# Designing a minibinder against an archaeal PemK/MazF family toxin

The target is a type II toxin-antitoxin system PemK/MazF family toxin from Archaea.

Target sequence: MADEPAFERGHVIWHDGLFKTTARPWFVLSDDGHPFHGEEYLVAGVTTTQRPDAIELSETGWVVGGLPEPSYVSPWFVTTLKHADIDQGIGMVTDDLSATVCETVRTYLS

Starting binder: SIVKRRRLADVFFRPMPPHLPPEEQIRRIKNKIKYAESVIKLAKKNPDDPEIQEEGKIMKKKLKILKKYLKKAEAGELDPKEIKKMNKALSKV

Co-folded model of the target and the binder:
Amino acid sequence: MADEPAFERGHVIWHDGLFKTTARPWFVLSDDGHPFHGEEYLVAGVTTTQRPDAIELSETGWVVGGLPEPSYVSPWFVTTLKHADIDQGIGMVTDDLSATVCETVRTYLS
Amino acid sequence: SIVKRRRLADVFFRPMPPHLPPEEQIRRIKNKIKYAESVIKLAKKNPDDPEIQEEGKIMKKKLKILKKYLKKAEAGELDPKEIKKMNKALSKV
């Protein structure tokens, strides 16, 4: 929708994926510093599989919303999603949890 | 912030497409229910915050609608006409 607000860093959203293997929740990494904020977002994948260095979306880490199963951000699993391809919002996490996720992603880039 | 949270609600209650498969209907309605319940819980934790109290009241109304339509979805009775009714009912709250 052209009038919808942008997603922001710390939002968790759902994208169904064209091939089902990409259908999952995604954690929004970018904010209004993104040159196409509101149209595109840098995101990290969310899964139910706990792996080393994955970041738990703990019950206390949600400000609003949540996921039905224990879920983890994979900070190495980064891509771009278009706003038009996002199917719905799921929730928003605390600033502390967002900072942890974003700092972890940064460590894989430099 | 309160502004960031309120703007998120507008996106969470985006109209559901009318031609989704049944399992997708159920998943999307359950996600909206979980969101509504979390806002209601937040309102209970913050009794002196008038903005979250108002958000909680709105979410209680949406939750009632969502539970009605979840039952229809689980029964296989949520056709495109019913989805449009649900979307309209949610938007009026």

All structures and binding effects here are computed predictions, not measurements, and may be mistaken.

## Helix 2 near the target's Q88

The first mutant changes R to D at position 28, in the binder's helix 2, and its predicted affinity is higher than the starting design's. R28 forms salt bridges with the target's D16 and D87 and rests against D87 and Q88. D28 gives up the bridges but hydrogen-bonds to Q88 through side chain and backbone, while the binder's N31 and Y35 gain packing on the target's Q88 and G65. The shorter side chain may let the helix settle closer. This mutant becomes the incumbent, the best design so far.

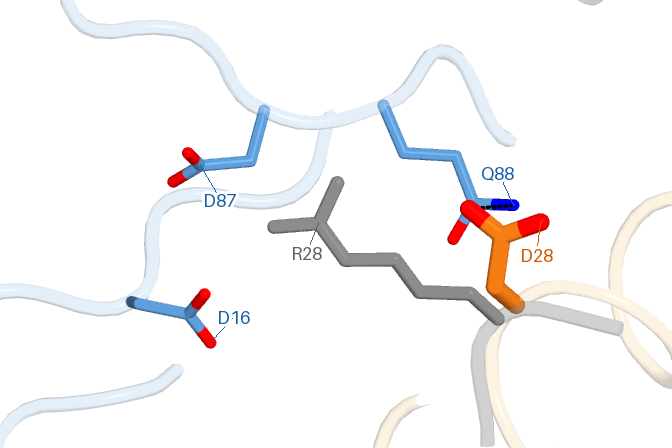
R to D at position 28 beside D16, D87 and Q88, with the old side chain gray, the new one orange and target residues blue. Here and below, any dashes link polar atoms that lie close in one sampled model; the description keeps to bonds found in a majority of the models.

With E to M at position 24, on the same helix, predicted affinity is lower. E24 lies near the like-charged D16 of the target, whereas M24 packs against the target's D16 and K20. Removing a repulsion would normally help, so the contacts leave this result unexplained. E24 stays.

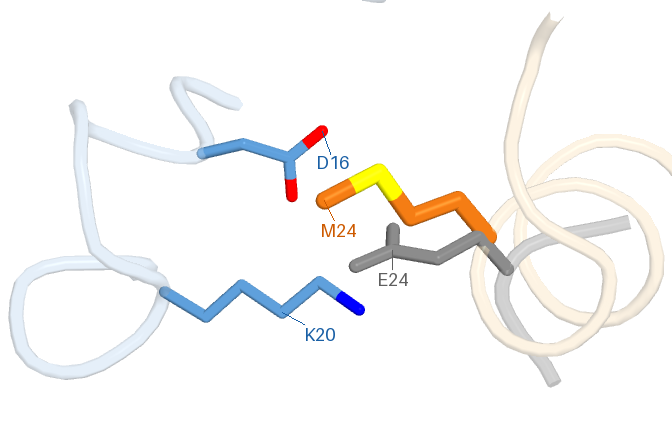
E to M at position 24, near the target's D16 and K20.

Changing N to F at position 31, also in helix 2, gives higher predicted affinity. N31 touches and hydrogen-bonds to the target's Q88 alone. F31 trades that bond for packing against W14, L67, Q88 and I90, and its ring probably suits this largely nonpolar patch better than a small amide. The incumbent now carries D28 and F31.

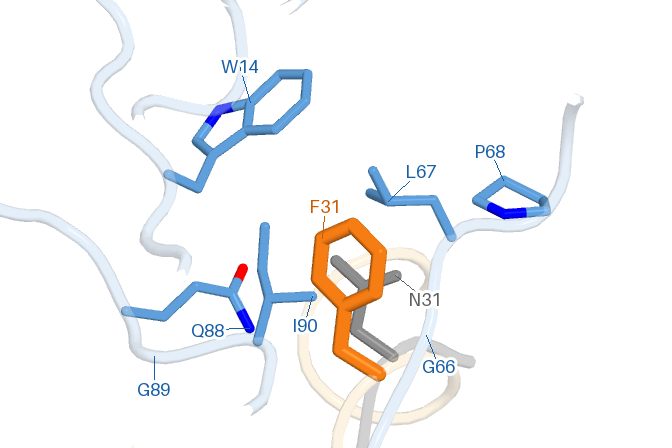
N to F at position 31, among the target's W14, L67, Q88 and I90.

Predicted affinity is far lower after F to M at position 31. M31 still reaches the target's W14 and I90 but not L67 or Q88, and the binder's D28 stops packing on Q88. Hydrophobicity alone seems insufficient: a thin, flexible chain covers less of the patch than a flat ring.

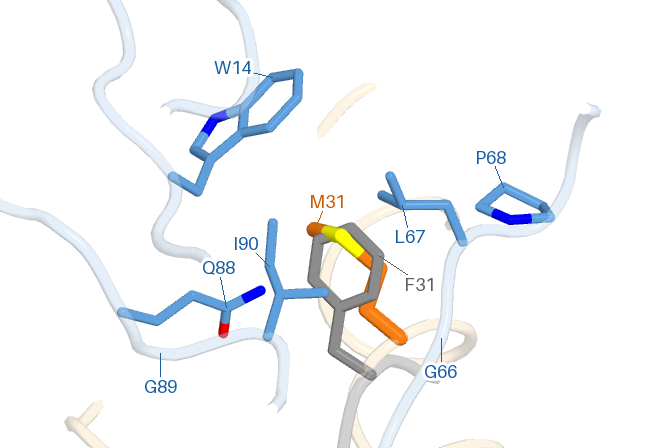
F to M at position 31, with the target's W14, L67, Q88 and I90.

## Along both helices

The edit S to Y at position 38, further along helix 2, makes predicted affinity far lower. S38 sits against the target's V64 and hydrogen-bonds to the backbone of G65. The mutant cannot be placed reliably on the target, perhaps because a bulky ring has no room so near that loop.

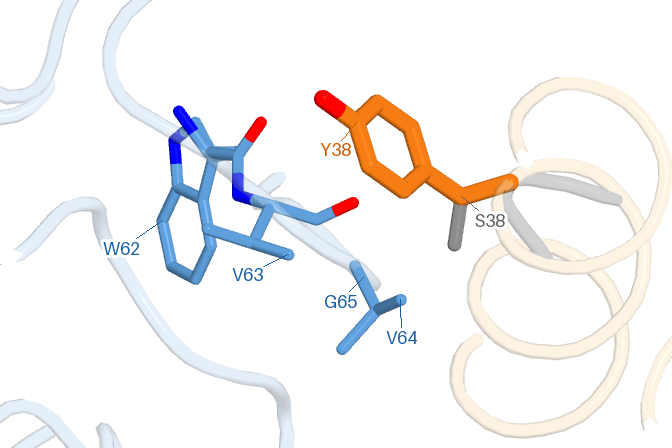
S to Y at position 38, overlaid on the earlier design's pose beside the target's V63, V64 and G65.

In helix 1, V to W at position 11 yields much lower predicted affinity. V11 nestles against the target's P5 and F7, while W11 keeps F7 but exchanges P5 for E4. The large indole may be unable to occupy the spot that compact valine fills, so the incumbent keeps V11.

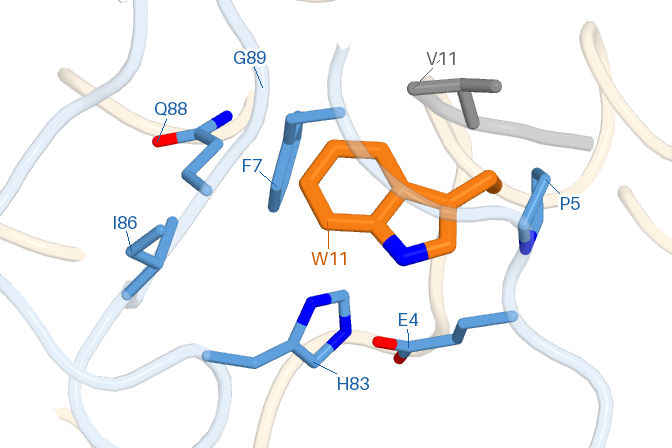
V to W at position 11, near the target's E4, P5 and F7.

When helix 2 takes the edit R to G at position 27, predicted affinity is far lower. R27 lies against the target's W14 and forms a salt bridge with D16. Glycine can supply neither interaction and tends to destabilize helices, which may be why no dependable binding arrangement emerges.

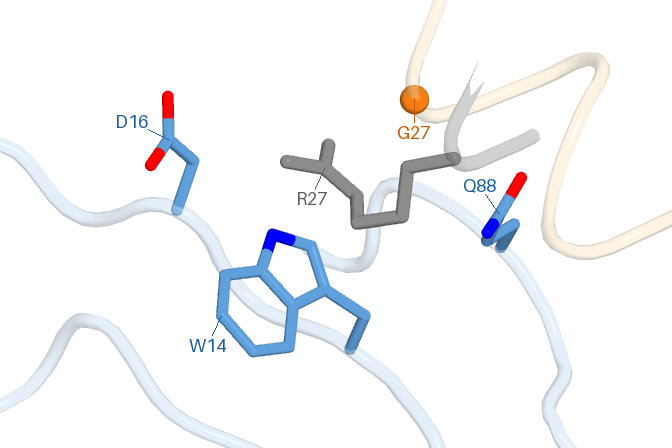
R to G at position 27, beside the target's W14, D16 and Q88.

The mutant with S to E at position 38 also has far lower predicted affinity. Serine's fit against the target's V64 and G65 gives way to a complex too uncertain to interpret. Glutamate and tyrosine differ chemically but both outsize serine, which suggests crowding.

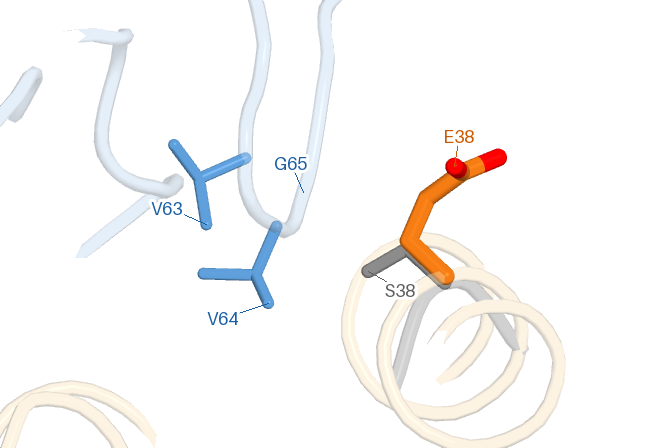
S to E at position 38, superimposed on the earlier design's pose next to the target's V63, V64 and G65.

Back in helix 1, F to R at position 12 leaves predicted affinity lower. F12 lies across the target's H11, G89, I90 and G91, where the glycines leave backbone accessible to a flat ring. R12 finds no lasting partner. The binder's R6 picks up the target's M92 and D95, and its R14 bonds to the H83 backbone, but these gains apparently fail to compensate.

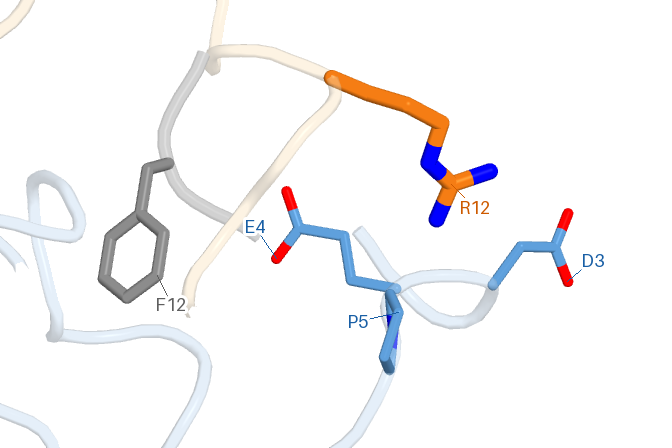
F to R at position 12, with the old binder overlaid on the new pose near the target's D3, E4 and P5.

For R to replace the ring in helix 2, the edit is F to R at position 31, and predicted affinity is much lower. R31 retains the target's W14 and Q88 but loses the aliphatic L67 and I90, and the binder's D28 again stops packing on Q88. A charged tip is probably a poor match for this nonpolar surface.

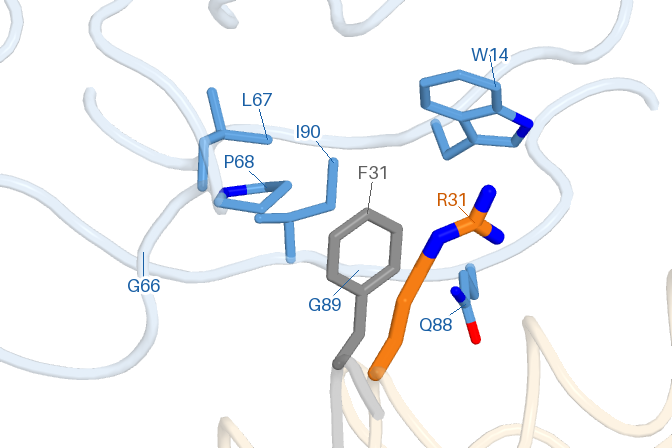
F to R at position 31, facing the target's W14, L67, Q88 and I90.

## The loops flanking helix 1

Predicted affinity is higher with F to M at position 13, in the loop after helix 1. Neither side chain touches the target consistently. Nearby, the binder's V11 gains the target's H11 and its F12 gains M92, while its R14 loses a hydrogen bond to the I86 backbone. The benefit may be indirect, through a shift in how helix 1 sits. M13 joins D28 and F31 in the incumbent.

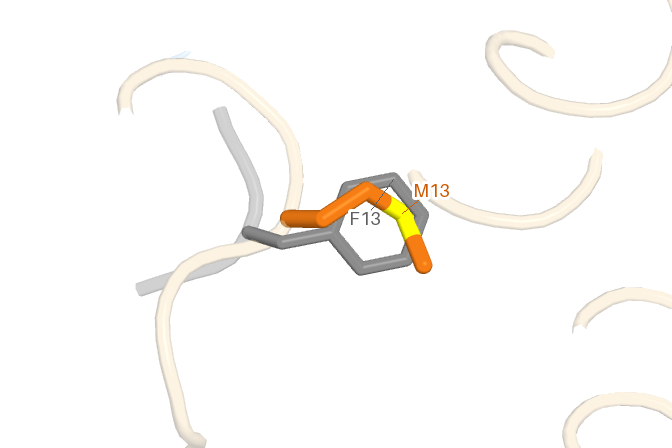
F to M at position 13, with no target residue close enough to be drawn.

After K to R at position 4, in the loop before helix 1, predicted affinity is essentially unchanged. By this stage K4 has no persistent contact with the target, and R4 makes none either. The edit preserves the charge at an apparently peripheral site, and the incumbent stands.

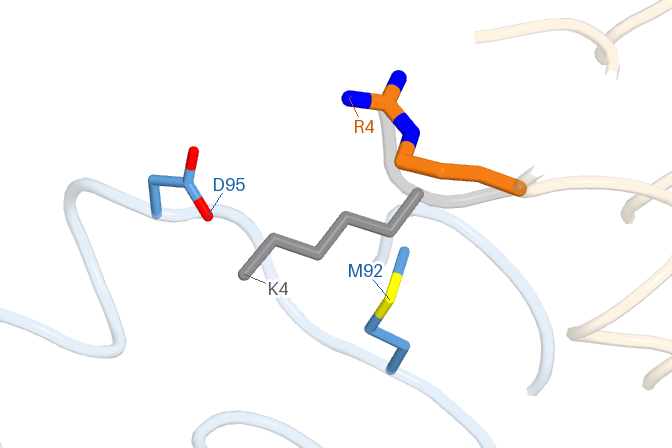
K to R at position 4, with the target's M92 and D95.

## The target-facing side of helix 2

Swapping R to K at position 27 results in far lower predicted affinity. In the incumbent, R27 packs on the target's W14, pairs with D16 and also hydrogen-bonds to Q88. K27 keeps only W14, and the backbone of the binder's D28 loses its bond to Q88. Positive charge alone seems inadequate without arginine's reach and its branched array of hydrogen-bond donors.

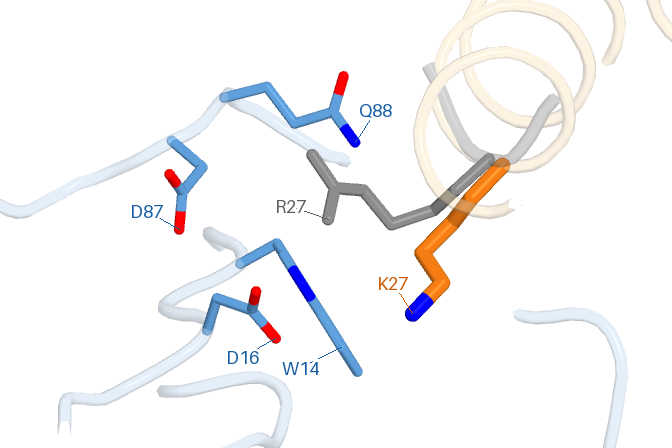
R to K at position 27, beside the target's W14, D16, D87 and Q88.

Predicted affinity is likewise far lower for R to Y at position 27. Y27 rests on the target's W14 but makes no bond to D16 or Q88, and the binder's D28 again loses its backbone bond. The binder's V11 and R14 gain bonds to target backbone and its E24 meets D16, but helix 1 loses packing on the target's H11 and M92. As with lysine, touching W14 appears not to replace arginine's polar network.

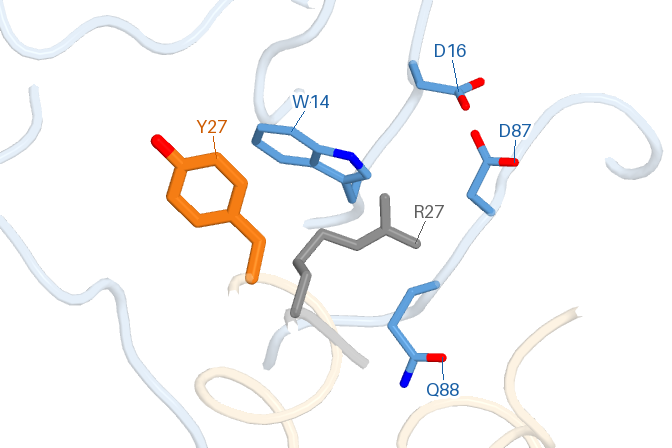
R to Y at position 27, shown with the target's W14, D16, D87 and Q88.

Restoring the starting residue, F to N at position 31, gives much lower predicted affinity. N31 recovers its hydrogen bond to the target's Q88 but abandons W14, L67 and I90. The binder's D28 adds a bond to Q88 and its R6 reaches the target's P5, yet broad nonpolar packing seems to be worth more.

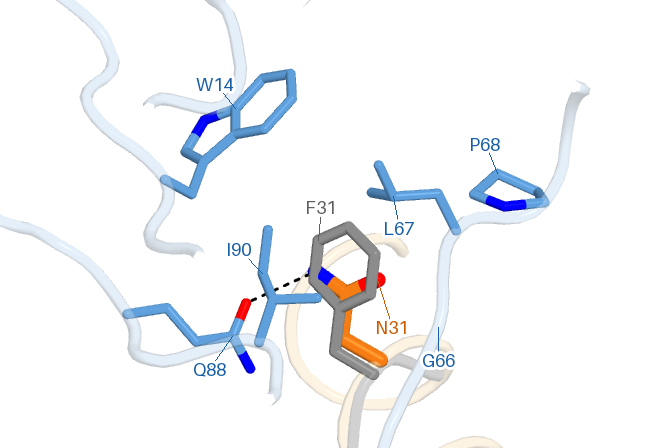
F to N at position 31, near the target's W14, L67, Q88 and I90.

With S to N at position 38, predicted affinity is far lower. N38 preserves serine's contact with the target's V64 and its bond to the G65 backbone, and it adds packing on G65, as does the binder's K34. These contacts do not account for the drop. Every replacement tried here is larger than serine, however, so a tight fit remains plausible.

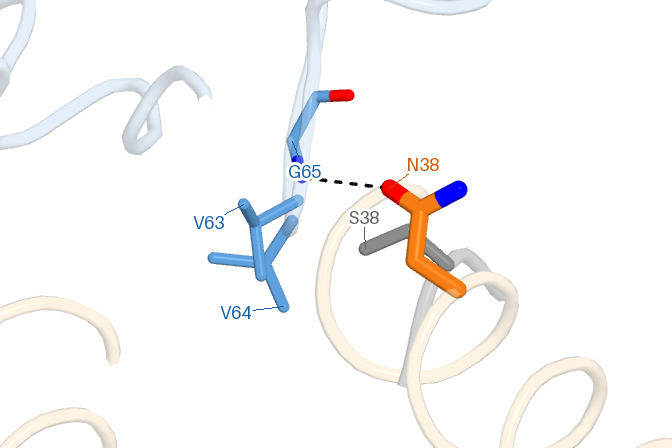
S to N at position 38, against the target's V63, V64 and G65.

## Helix 1 against the target's strands

The edit F to L at position 12 brings far lower predicted affinity. F12 spans the target's H11 and G89 through M92, whereas L12 reaches only G89 and I90. The binder's V11 also loses H11 and its R27 loses Q88, although its K4 gains the target's E8, H11 and D95. Branched leucine probably covers this surface poorly, but the contacts do not explain why it costs more than arginine did.

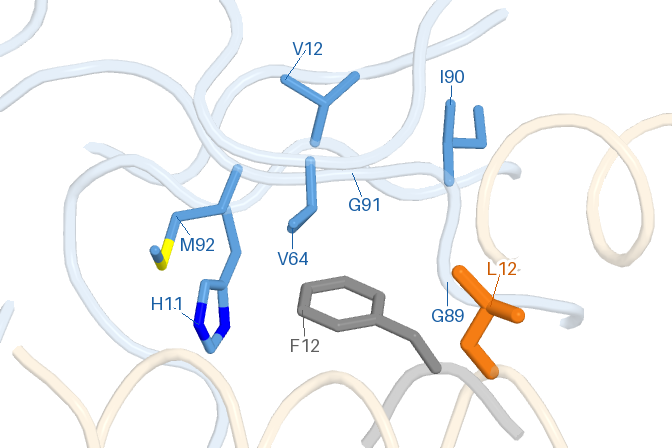
F to L at position 12, over the target's H11 and G89 through M92.

Changing F to H at position 12 leaves predicted affinity lower, though less so than with leucine. H12 packs on the target's G89, I90 and G91 and hydrogen-bonds to H11 and the G89 backbone, but misses M92. The binder's R7 and V11 make new contacts, while its L8 loses the target's M92, V11 loses H11 and R27 loses Q88. A smaller, polar ring seems only a partial substitute, and F12 stays.

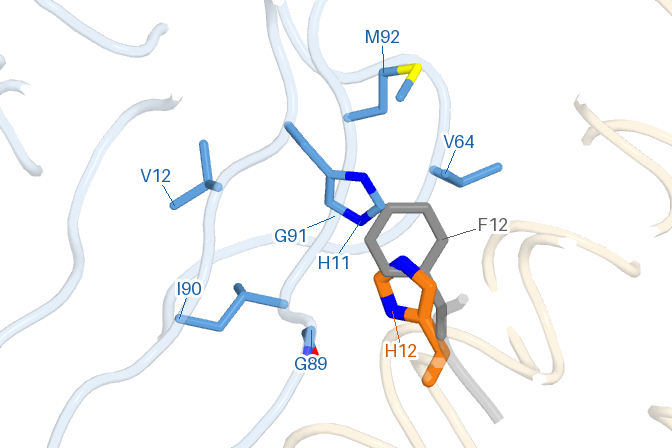
F to H at position 12, with the target's H11, G89, I90, G91 and M92.

## What the target wants from a binder

The best design carries F to M at position 13, R to D at position 28 and N to F at position 31. Its interface is modelled with confidence, and its predicted affinity is far higher than the starting design's.

Final binder: SIVKRRRLADVFMRPMPPHLPPEEQIRDIKFKIKYAESVIKLAKKNPDDPEIQEEGKIMKKKLKILKKYLKKAEAGELDPKEIKKMNKALSKV

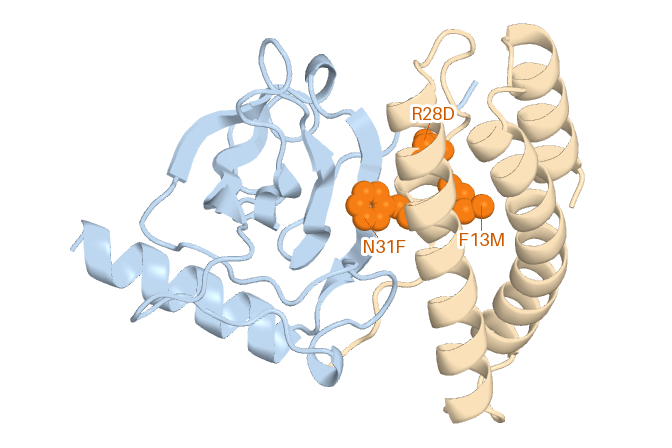
The final complex, with the target pale blue, the binder pale orange and side chains that differ from the start as orange spheres.

The predictions favor phenylalanine at two binder positions: 31, against the target's W14, L67, Q88 and I90, and 12, across H11 and G89 through M92. They favor arginine at 27, linking the target's W14, D16 and Q88, and aspartate over arginine at 28, beside Q88. Compact residues are preferred at the ends of the interface, with valine at 11 against the target's P5 and F7, and serine at 38 against V64 and G65. Methionine at 13 appears to help indirectly.

The predictions disfavor larger side chains at 11 and 38, aliphatic or polar substitutes for either phenylalanine, and even the conservative lysine at 27. They also caution against judging by charge alone, since the binder's E24 outperforms methionine despite lying near the target's D16.